# Notes on a nanobody paratope built around W40

## The site and the starting binder

The most distinctive residue of this site was W40 of the target, a large aromatic side chain in a loop. It sat beside a basic neighbour, K39, and close to a strand carrying R33. Hydrophobic residues (P22, F23, L43, M45, W92) lay around it, and D20 added a patch of negative charge. The target was an MmcQ/YjbR family DNA-binding protein from Bacillota, and the binder was a nanobody, a single antibody domain that makes contact mainly through three loops, CDR1 to CDR3.

Target sequence: MTFQETISAYIQERYQITPDFPFKKHPDYLVFRHPRNAKWFALIMPLDAQLLGATENKQLTILTVKLAPELIALLKNQPGYFPAYHMNKEHWLSLSEEIPLSQVFSFIDESYQRSY

Starting binder sequence: QVKLQQSGGGLVQPGGSLRLSCAASESITDFTMMGWYRQAPGNQRELVATIDGVGKLRYADSVKGRFTISRDNAKNTVYLQMNNLEPGDTAVYYCNLDILRSSRGFEDYWGQGTQVTVSS

In silico complex, binder last:
């Protein structure tokens, strides 16, 4: 399964939430909305790594989640993490598929809780 | 930048109907979510209904079957049709629209609020 498919399956199993594809100009971007308030807690975008400040010319599938600012400060310069693309960089963090899935799922759970 | 102008609230008897409107100062075609929230005194603002950029709908359980969200892209307007109103629907209703701009990122706009009062 792809990174996107793995994340979607986790969120479906744990929270019974299916993704929304609300972006007409970016039909391959998707969001997961918290059911209480319909606000995003996870955003998946296929992006050129150079848009994230990398020097490599390569396509990445990026998950963006809401985390504690002190955790973001710790992680944002480590391999596989990036300052959030499009979202507020103090409260959101972007990560790639090289991050171990157990950590990815933990961050999704934190983002869900922090979004309500 | 985007301004949202709400209208259509007021006082209505139980069982009655109202239609809320939210007119945007620019095209709503590219917005990624358009929705209605409400807040009664002493409570948190709560979700009522949303429609996303591709037409996917969401309703709070308390309003399903009674309320209908819709949009008119030609008029840049989002509507909430509220039928079979109950005293528990009394609140200030807010429209909310969001968009992901290619150059400016995520933007989120709120209307000024409109009072709906359901009282006999």
């Amino acid at each position: 399964m792809t990174f996107q498919e793995t994340i979607s399956a986790y969120i479906q199993e744990r929270y019974q939430i299916t993704p929304d594809f609300p972006f007409k100009k970016h039909p391959d971007y998707l969001v997961f909305r918290h059911p209480r308030n319909a606000k995003w807690f996870a955003l998946i975008m296929p992006l050129d790594a150079q848009l994230l400040g990398a020097t490599e010319n390569k396509q990445l599938t990026i998950l963006t989640v809401k985390l504690a600012p002190e955790l973001i400060a710790l992680l944002k310069n480590q391999p596989g993490y990036f300052p959030a693309y499009h979202m507020n960089k103090e409260h959101w963090l972007s990560l790639s598929e090289e991050i171990p899935l157990s950590q990815v799922f933990s961050f999704i759970d934190e983002s869900y809780q922090r979004s309500y | 930048q985007v301004k949202l102008q709400q209208s259509g609230g007021g006082l209505v008897q139980p069982g009655g109907s109202l239609r809320l409107s939210c007119a945007a100062s620019e095209s709503i075609t590219d917005f990624t979510m358009m929705g209605w929230y409400r807040q009664a005194p002493g409570n948190q603002r709560e979700l009522v209904a949303t429609i996303d950029g591709v037409g996917k709908l969401r309703y709070a359980d308390s309003v399903k079957g009674r309320f209908t969200i819709s949009r008119d892209n030609a008029k840049n307007t989002v509507y909430l049709q509220m039928n079979n109103l109950e005293p528990g629907d009394t609140a200030v209703y807010y429209c909310n629209l969001d968009i992901l701009r290619s150059s400016r990122g995520f933007e989120d706009y709120w209307g000024q609020g409109t009072q709906v009062t359901v009282s006999s």

Both chains were numbered sequentially from their first residue, so the nanobody numbers follow no antibody scheme. Every structure and every outcome below was computed; no affinity was measured.

In the starting model, L100 and F106 of CDR3 both packed against W40. D108, also in CDR3, formed a salt bridge with K39. In CDR2, V54 lay on P22 and K56 paired with D20, while CDR1 covered P22, F23 and R33. Each variant below was compared with the running best at that point.

## CDR3 against W40, and the CDR2 tip

The L100Q variant showed far poorer predicted binding, so the starting design stayed the running best. L100, in the binder's CDR3, had packed on F23, Y29, W40 and H86 of the target. Q100 kept only slight contact with F23 and H86. A new salt bridge between D98 and K39 did not make up for this in the prediction. The likely reason is that a polar amide suits this largely aromatic surface less well than leucine does.

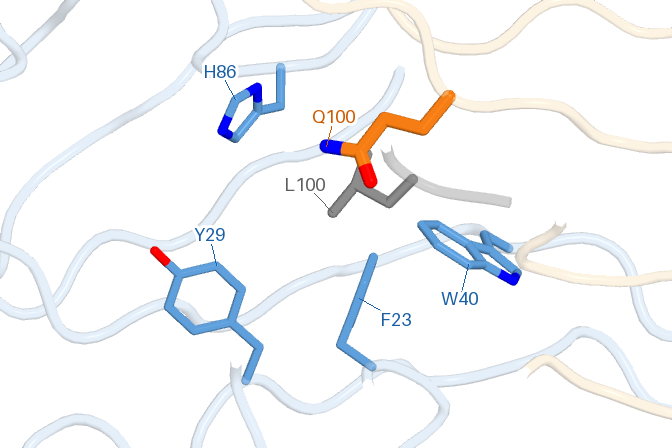
Close-up of L100Q with target residues F23, Y29, W40 and H86; the old side chain is gray, the new one orange and the target's residues blue. Only one of the repeated predictions is pictured each time, with dashes for its possible hydrogen bonds; the description keeps to bonds found in a majority of the models.

Against the target, the D98E form was predicted to perform far better than the running best, and it was carried forward. D98 in CDR3 had made only glancing contact with R33 and W40. E98 formed salt bridges with both R33 and K39 and a hydrogen bond to W40. Glutamate carries the same charge as aspartate on a longer side chain, and that extra reach probably let it engage the two basic residues.

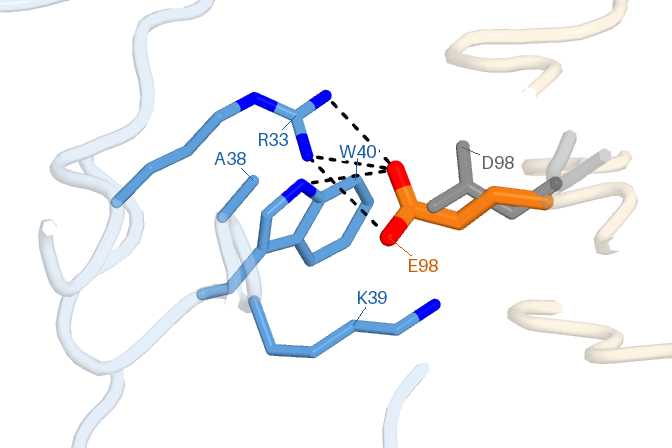
Close-up of D98E with target residues R33, A38, K39 and W40.

Swapping in V54D left the nanobody, by prediction, a far weaker binder of the target, and D98E remained the running best. V54 sat in CDR2, where it had packed on P22. D54 lost that packing and only grazed F21, while neighbouring D52 and K56 also lost packing, on P22 and D20 respectively. A charged carboxylate was probably a poor replacement for a hydrophobic side chain resting on proline.

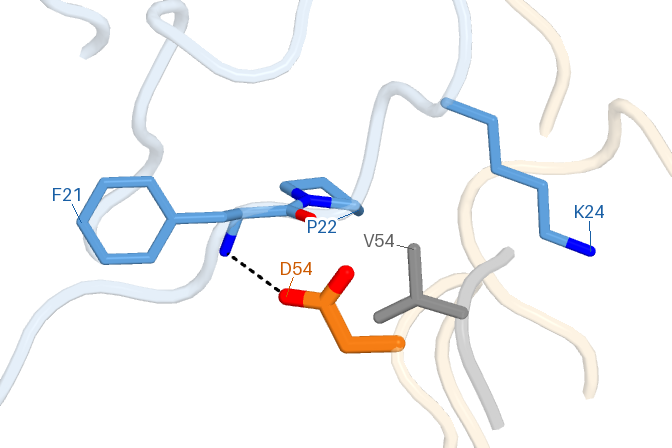
Close-up of V54D with target residues F21, P22 and K24.

The F106I variant showed improved predicted binding to the target and became the new running best, now carrying D98E + F106I. F106 in CDR3 had packed on W40 and M87 and shared a backbone-to-backbone hydrogen bond with H86. I106 gave those up, except for W40, and packed on L43 and W92 as well. The whole pose shifted: F31 now lay on F23 and H26, and M33 reached W40, while T32 lost its contacts with P22, F23 and R33. The smaller aliphatic side chain may have fitted better among these hydrophobic residues, though the shift makes it hard to separate that from the other changes.

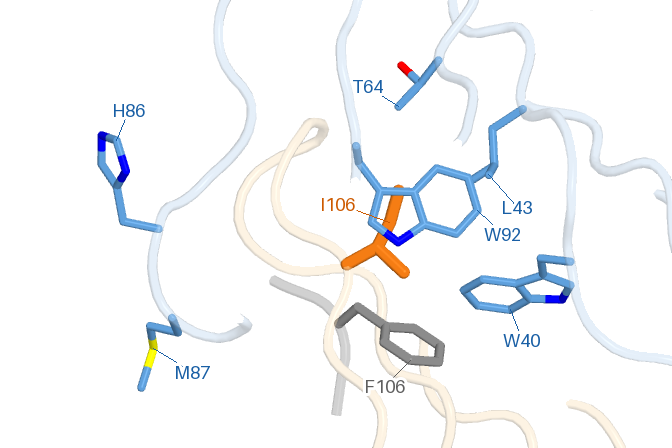
Close-up of F106I with target residues W40, L43, T64, H86, M87 and W92.

## R58, E98 and K56 along the charged edge

The predicted affinity conferred by R58K about equalled that of the running best, which was kept. R58 in CDR2 had packed on P35 and A38, and its side chain had made a hydrogen bond to the backbone of P35, although its positive charge lay close to that of R33. K58 packed only on A38. The losses were perhaps offset by relief from the crowded charge near R33.

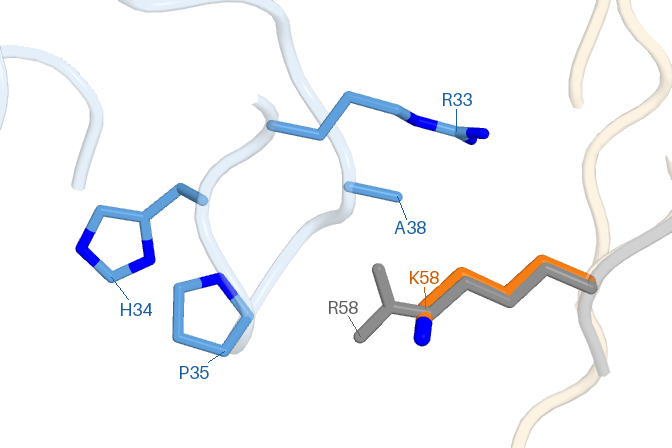
Close-up of R58K with target residues R33, H34, P35 and A38.

The E98W variant showed far poorer predicted binding, and the running best stood. In the shifted pose, E98 packed on K39 and W40, held a salt bridge with K39, and made a side-chain hydrogen bond to the backbone of W40. W98 still packed on both residues but lost the salt bridge and the hydrogen bond. R58 and L100 also lost some contacts. Packing alone apparently could not replace a negative charge facing a lysine.

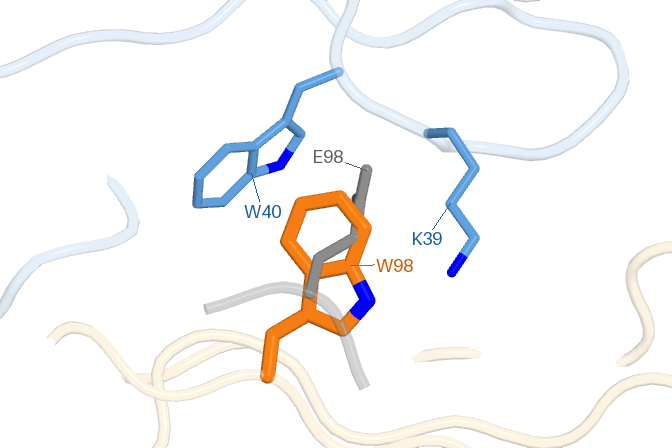
Close-up of E98W with target residues K39 and W40.

Against the target, the K56Q form was predicted to perform on a par with the running best, which was retained. K56 in CDR2 had packed on D20 and formed a salt bridge with it. Q56 kept a hydrogen bond to D20, and nearby R58 turned from P35 and A38 to form its own salt bridge with D20. That rearrangement may have compensated for the charge lost at position 56.

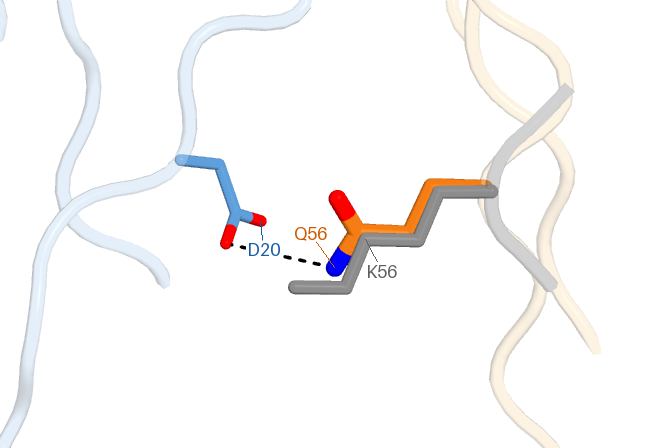
Close-up of K56Q with target residue D20.

## Position 106, the CDR2 glycine and the outer contacts

Swapping in I106Y left the nanobody a weaker predicted binder of the target, so I106 stayed. I106 had packed on W40, L43 and W92. Y106 packed on W40 and M87 and recovered the backbone hydrogen bond with H86, much as F106 had done. The pose shifted, with T32 returning to P22 and F23 while F31 and M33 lost contacts. A large aromatic ring again seemed to suit this spot less well than isoleucine.

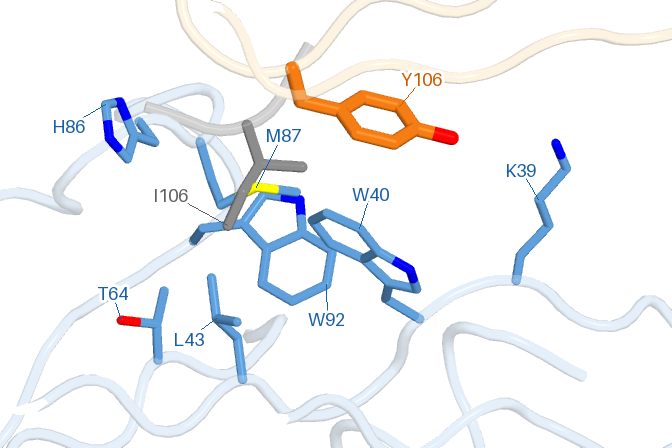
Close-up of I106Y with target residues K39, W40, L43, T64, H86, M87 and W92.

The G53R variant showed far weaker predicted binding to the target, and the running best was unchanged. G53 in CDR2 lay near P22 and K24 with little contact. R53 gained only slight contact with F21, yet the pose shifted, and F31 lost F23 and H26 while M33 lost W40. The likeliest cause was bulk: glycine has no side chain, and arginine brought a long one to a close approach.

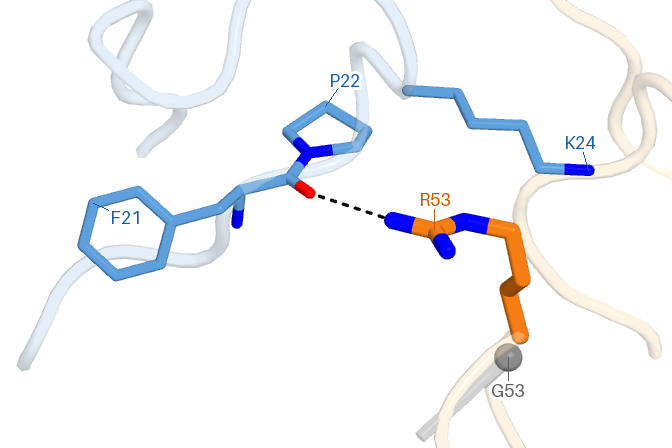
Close-up of G53R with target residues F21, P22 and K24, the old binder laid onto the new pose.

The predicted affinity conferred by R58E about equalled that of the running best, which again stayed in place. E58 gave up the side-chain hydrogen bond to P35 and the packing on P35 and A38, keeping only a slight contact with R33. As with R58K, losing contacts here cost little in the prediction, even with the charge reversed. Acidic E58 no longer placed like charge beside R33, which may have balanced the loss.

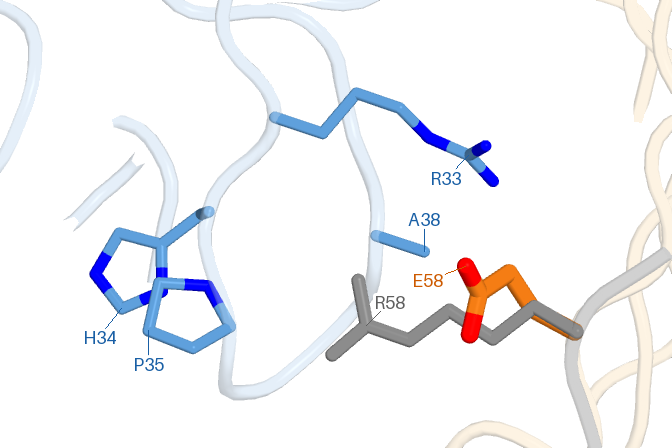
Close-up of R58E with target residues R33, H34, P35 and A38.

The Y109R variant showed essentially unchanged predicted binding, and Y109 was kept. Y109, at the end of CDR3, had touched M87 and N88 only lightly, and R109 kept a slight contact with M87 alone. With so little contact to lose, a neutral result was unsurprising.

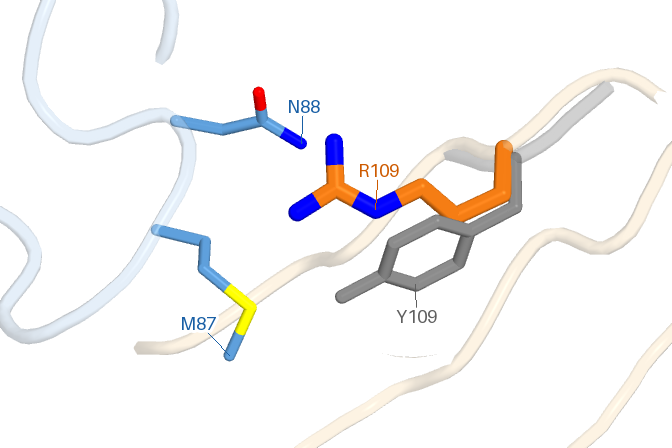
Close-up of Y109R with target residues M87 and N88.

## Hydrophobic and acidic anchors revisited

Against the target, the L100F form was predicted to perform far worse than the running best, which was kept. L100 had packed on F23, Y29, W40 and M45. F100 still packed on F23 and W40 and met H86, but lost Y29 and M45. The pose shifted, taking F31 off F23 and H26 and M33 off W40. Hydrophobicity was preserved, so the larger, rigid ring was probably the difficulty.

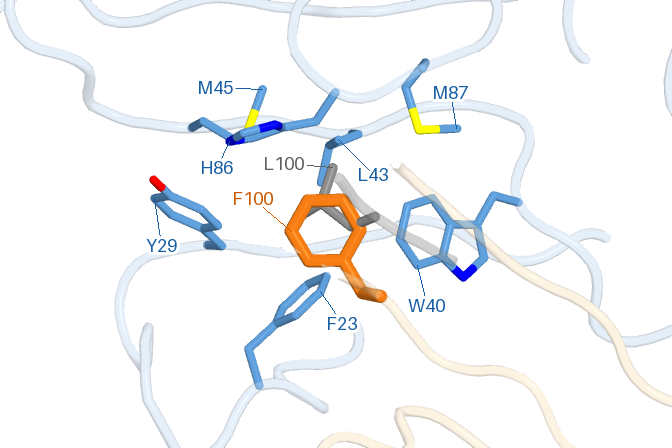
Close-up of L100F with target residues F23, Y29, W40, L43, M45, H86 and M87.

Swapping in E98I left the nanobody, by prediction, a far weaker binder of the target, and E98 remained. The model gave no reliable placement for I98, so its contacts could not be read. Isoleucine cannot form the salt bridge that E98 made with K39, and that loss is the plausible explanation.

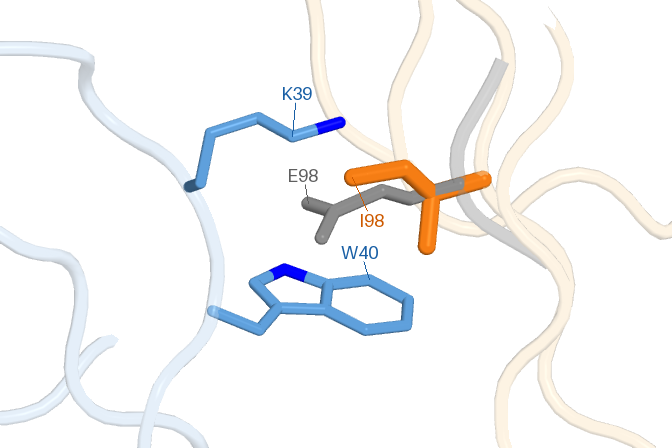
Close-up of E98I with target residues K39 and W40, the variant laid onto the earlier design's pose.

The F31R variant showed about the same predicted binding to the target as the running best, which was retained. F31 in CDR1 had packed on F23, K25 and H26. R31 still packed on F23 and made a hydrogen bond to H26. That new polar contact may have paid for the lost packing.

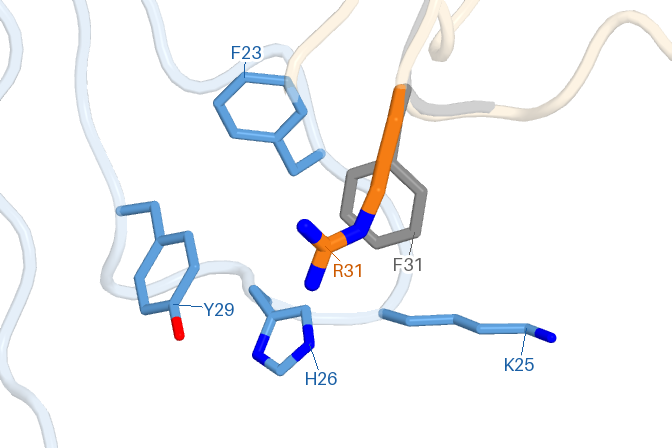
Close-up of F31R with target residues F23, K25, H26 and Y29.

The predicted affinity conferred by S103G about equalled that of the running best, which did not change. S103 in CDR3 had packed on the target's L47, and G103 barely reached it. R58 also lost its hydrogen bond to P35. Serine is small, so its removal probably gave up little useful surface.

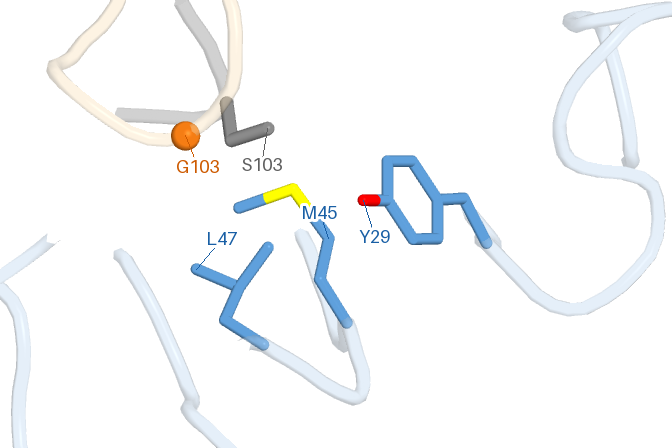
Close-up of S103G with target residues Y29, M45 and L47.

## CDR1 centre, CDR2 tip and the CDR3 core

The M33Y variant showed far poorer predicted binding, and M33 stayed. M33 in CDR1 had packed on R33 and W40 of the target. No dependable pose emerged for Y33, so its new contacts remained unknown. A bulkier, more rigid aromatic may not have fitted where flexible methionine did.

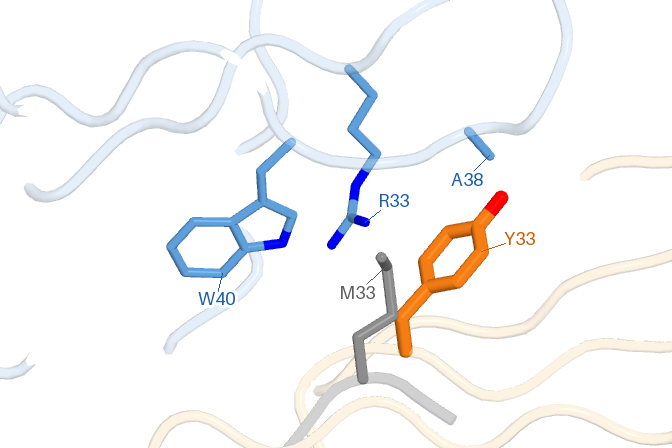
Close-up of M33Y with target residues R33, A38 and W40.

Against the target, the G53H form was predicted to perform far worse than the running best, which was kept. H53 packed on P22 and K24, more than G53 had managed, but the pose shifted and F31 and M33 lost the same contacts as in G53R. Added local contact did not help, which again pointed to side-chain bulk as the problem.

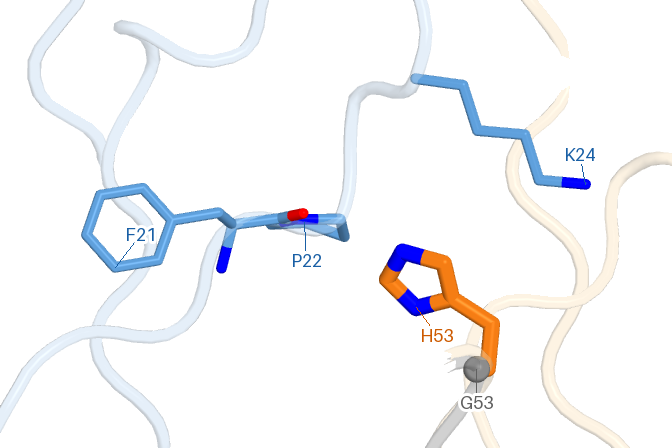
Close-up of G53H with target residues F21, P22 and K24, the old binder laid onto the new pose.

Swapping in I106N left the nanobody a far weaker predicted binder of the target, and I106 was retained. I106 had packed on W40, L43 and W92; N106 could not be placed with confidence. A polar amide was probably a poor match for that hydrophobic setting.

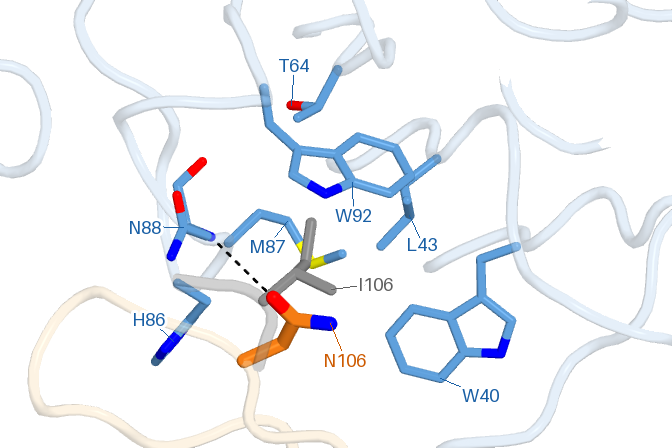
Close-up of I106N with target residues W40, L43, T64, H86, M87, N88 and W92.

The I99A variant showed reduced predicted binding to the target, so the running best was again kept. Both I99 and A99 in CDR3 touched W40 only slightly, and R104 even gained a backbone-to-backbone hydrogen bond with Y85. The contacts did not explain the loss.

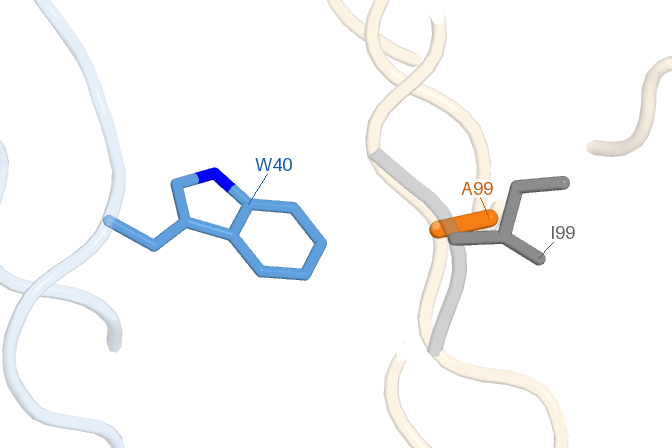
Close-up of I99A with target residue W40.

## What this target wants from a binder

The overall best design was the starting nanobody with D98E + F106I, predicted to bind far better than the start.

Final binder sequence: QVKLQQSGGGLVQPGGSLRLSCAASESITDFTMMGWYRQAPGNQRELVATIDGVGKLRYADSVKGRFTISRDNAKNTVYLQMNNLEPGDTAVYYCNLEILRSSRGIEDYWGQGTQVTVSS

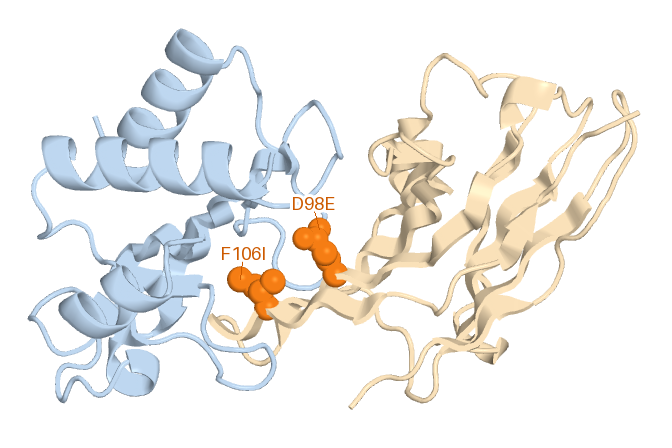
The whole final complex, with the target pale blue, the binder pale orange, and the side chains that differ from the start shown as orange spheres.

The predictions favored a CDR3 that combined hydrophobic packing on W40 with an acid facing K39. Position 98 wanted glutamate: aspartate was shorter and predicted far weaker, and tryptophan and isoleucine lacked the charge. Position 100 wanted leucine, with both polar glutamine and bulkier phenylalanine disfavored. Position 106 favored isoleucine over phenylalanine, tyrosine and asparagine, although pose shifts blurred the reason for the aromatic results.

In CDR2, the predictions favored a hydrophobic residue at 54, against P22, and glycine at 53, where both larger side chains tried were costly. In CDR1, methionine at 33 was preferred to tyrosine. Isoleucine at 99 was also worth keeping, for reasons the contacts left open.

Positions 31, 56, 58, 103 and 109 tolerated the substitutions tried, which makes them reasonable places to vary for other purposes. The changes to avoid were loss of the acid at 98, polar or charged groups in the hydrophobic contacts at 54, 100 and 106, and added bulk at 53.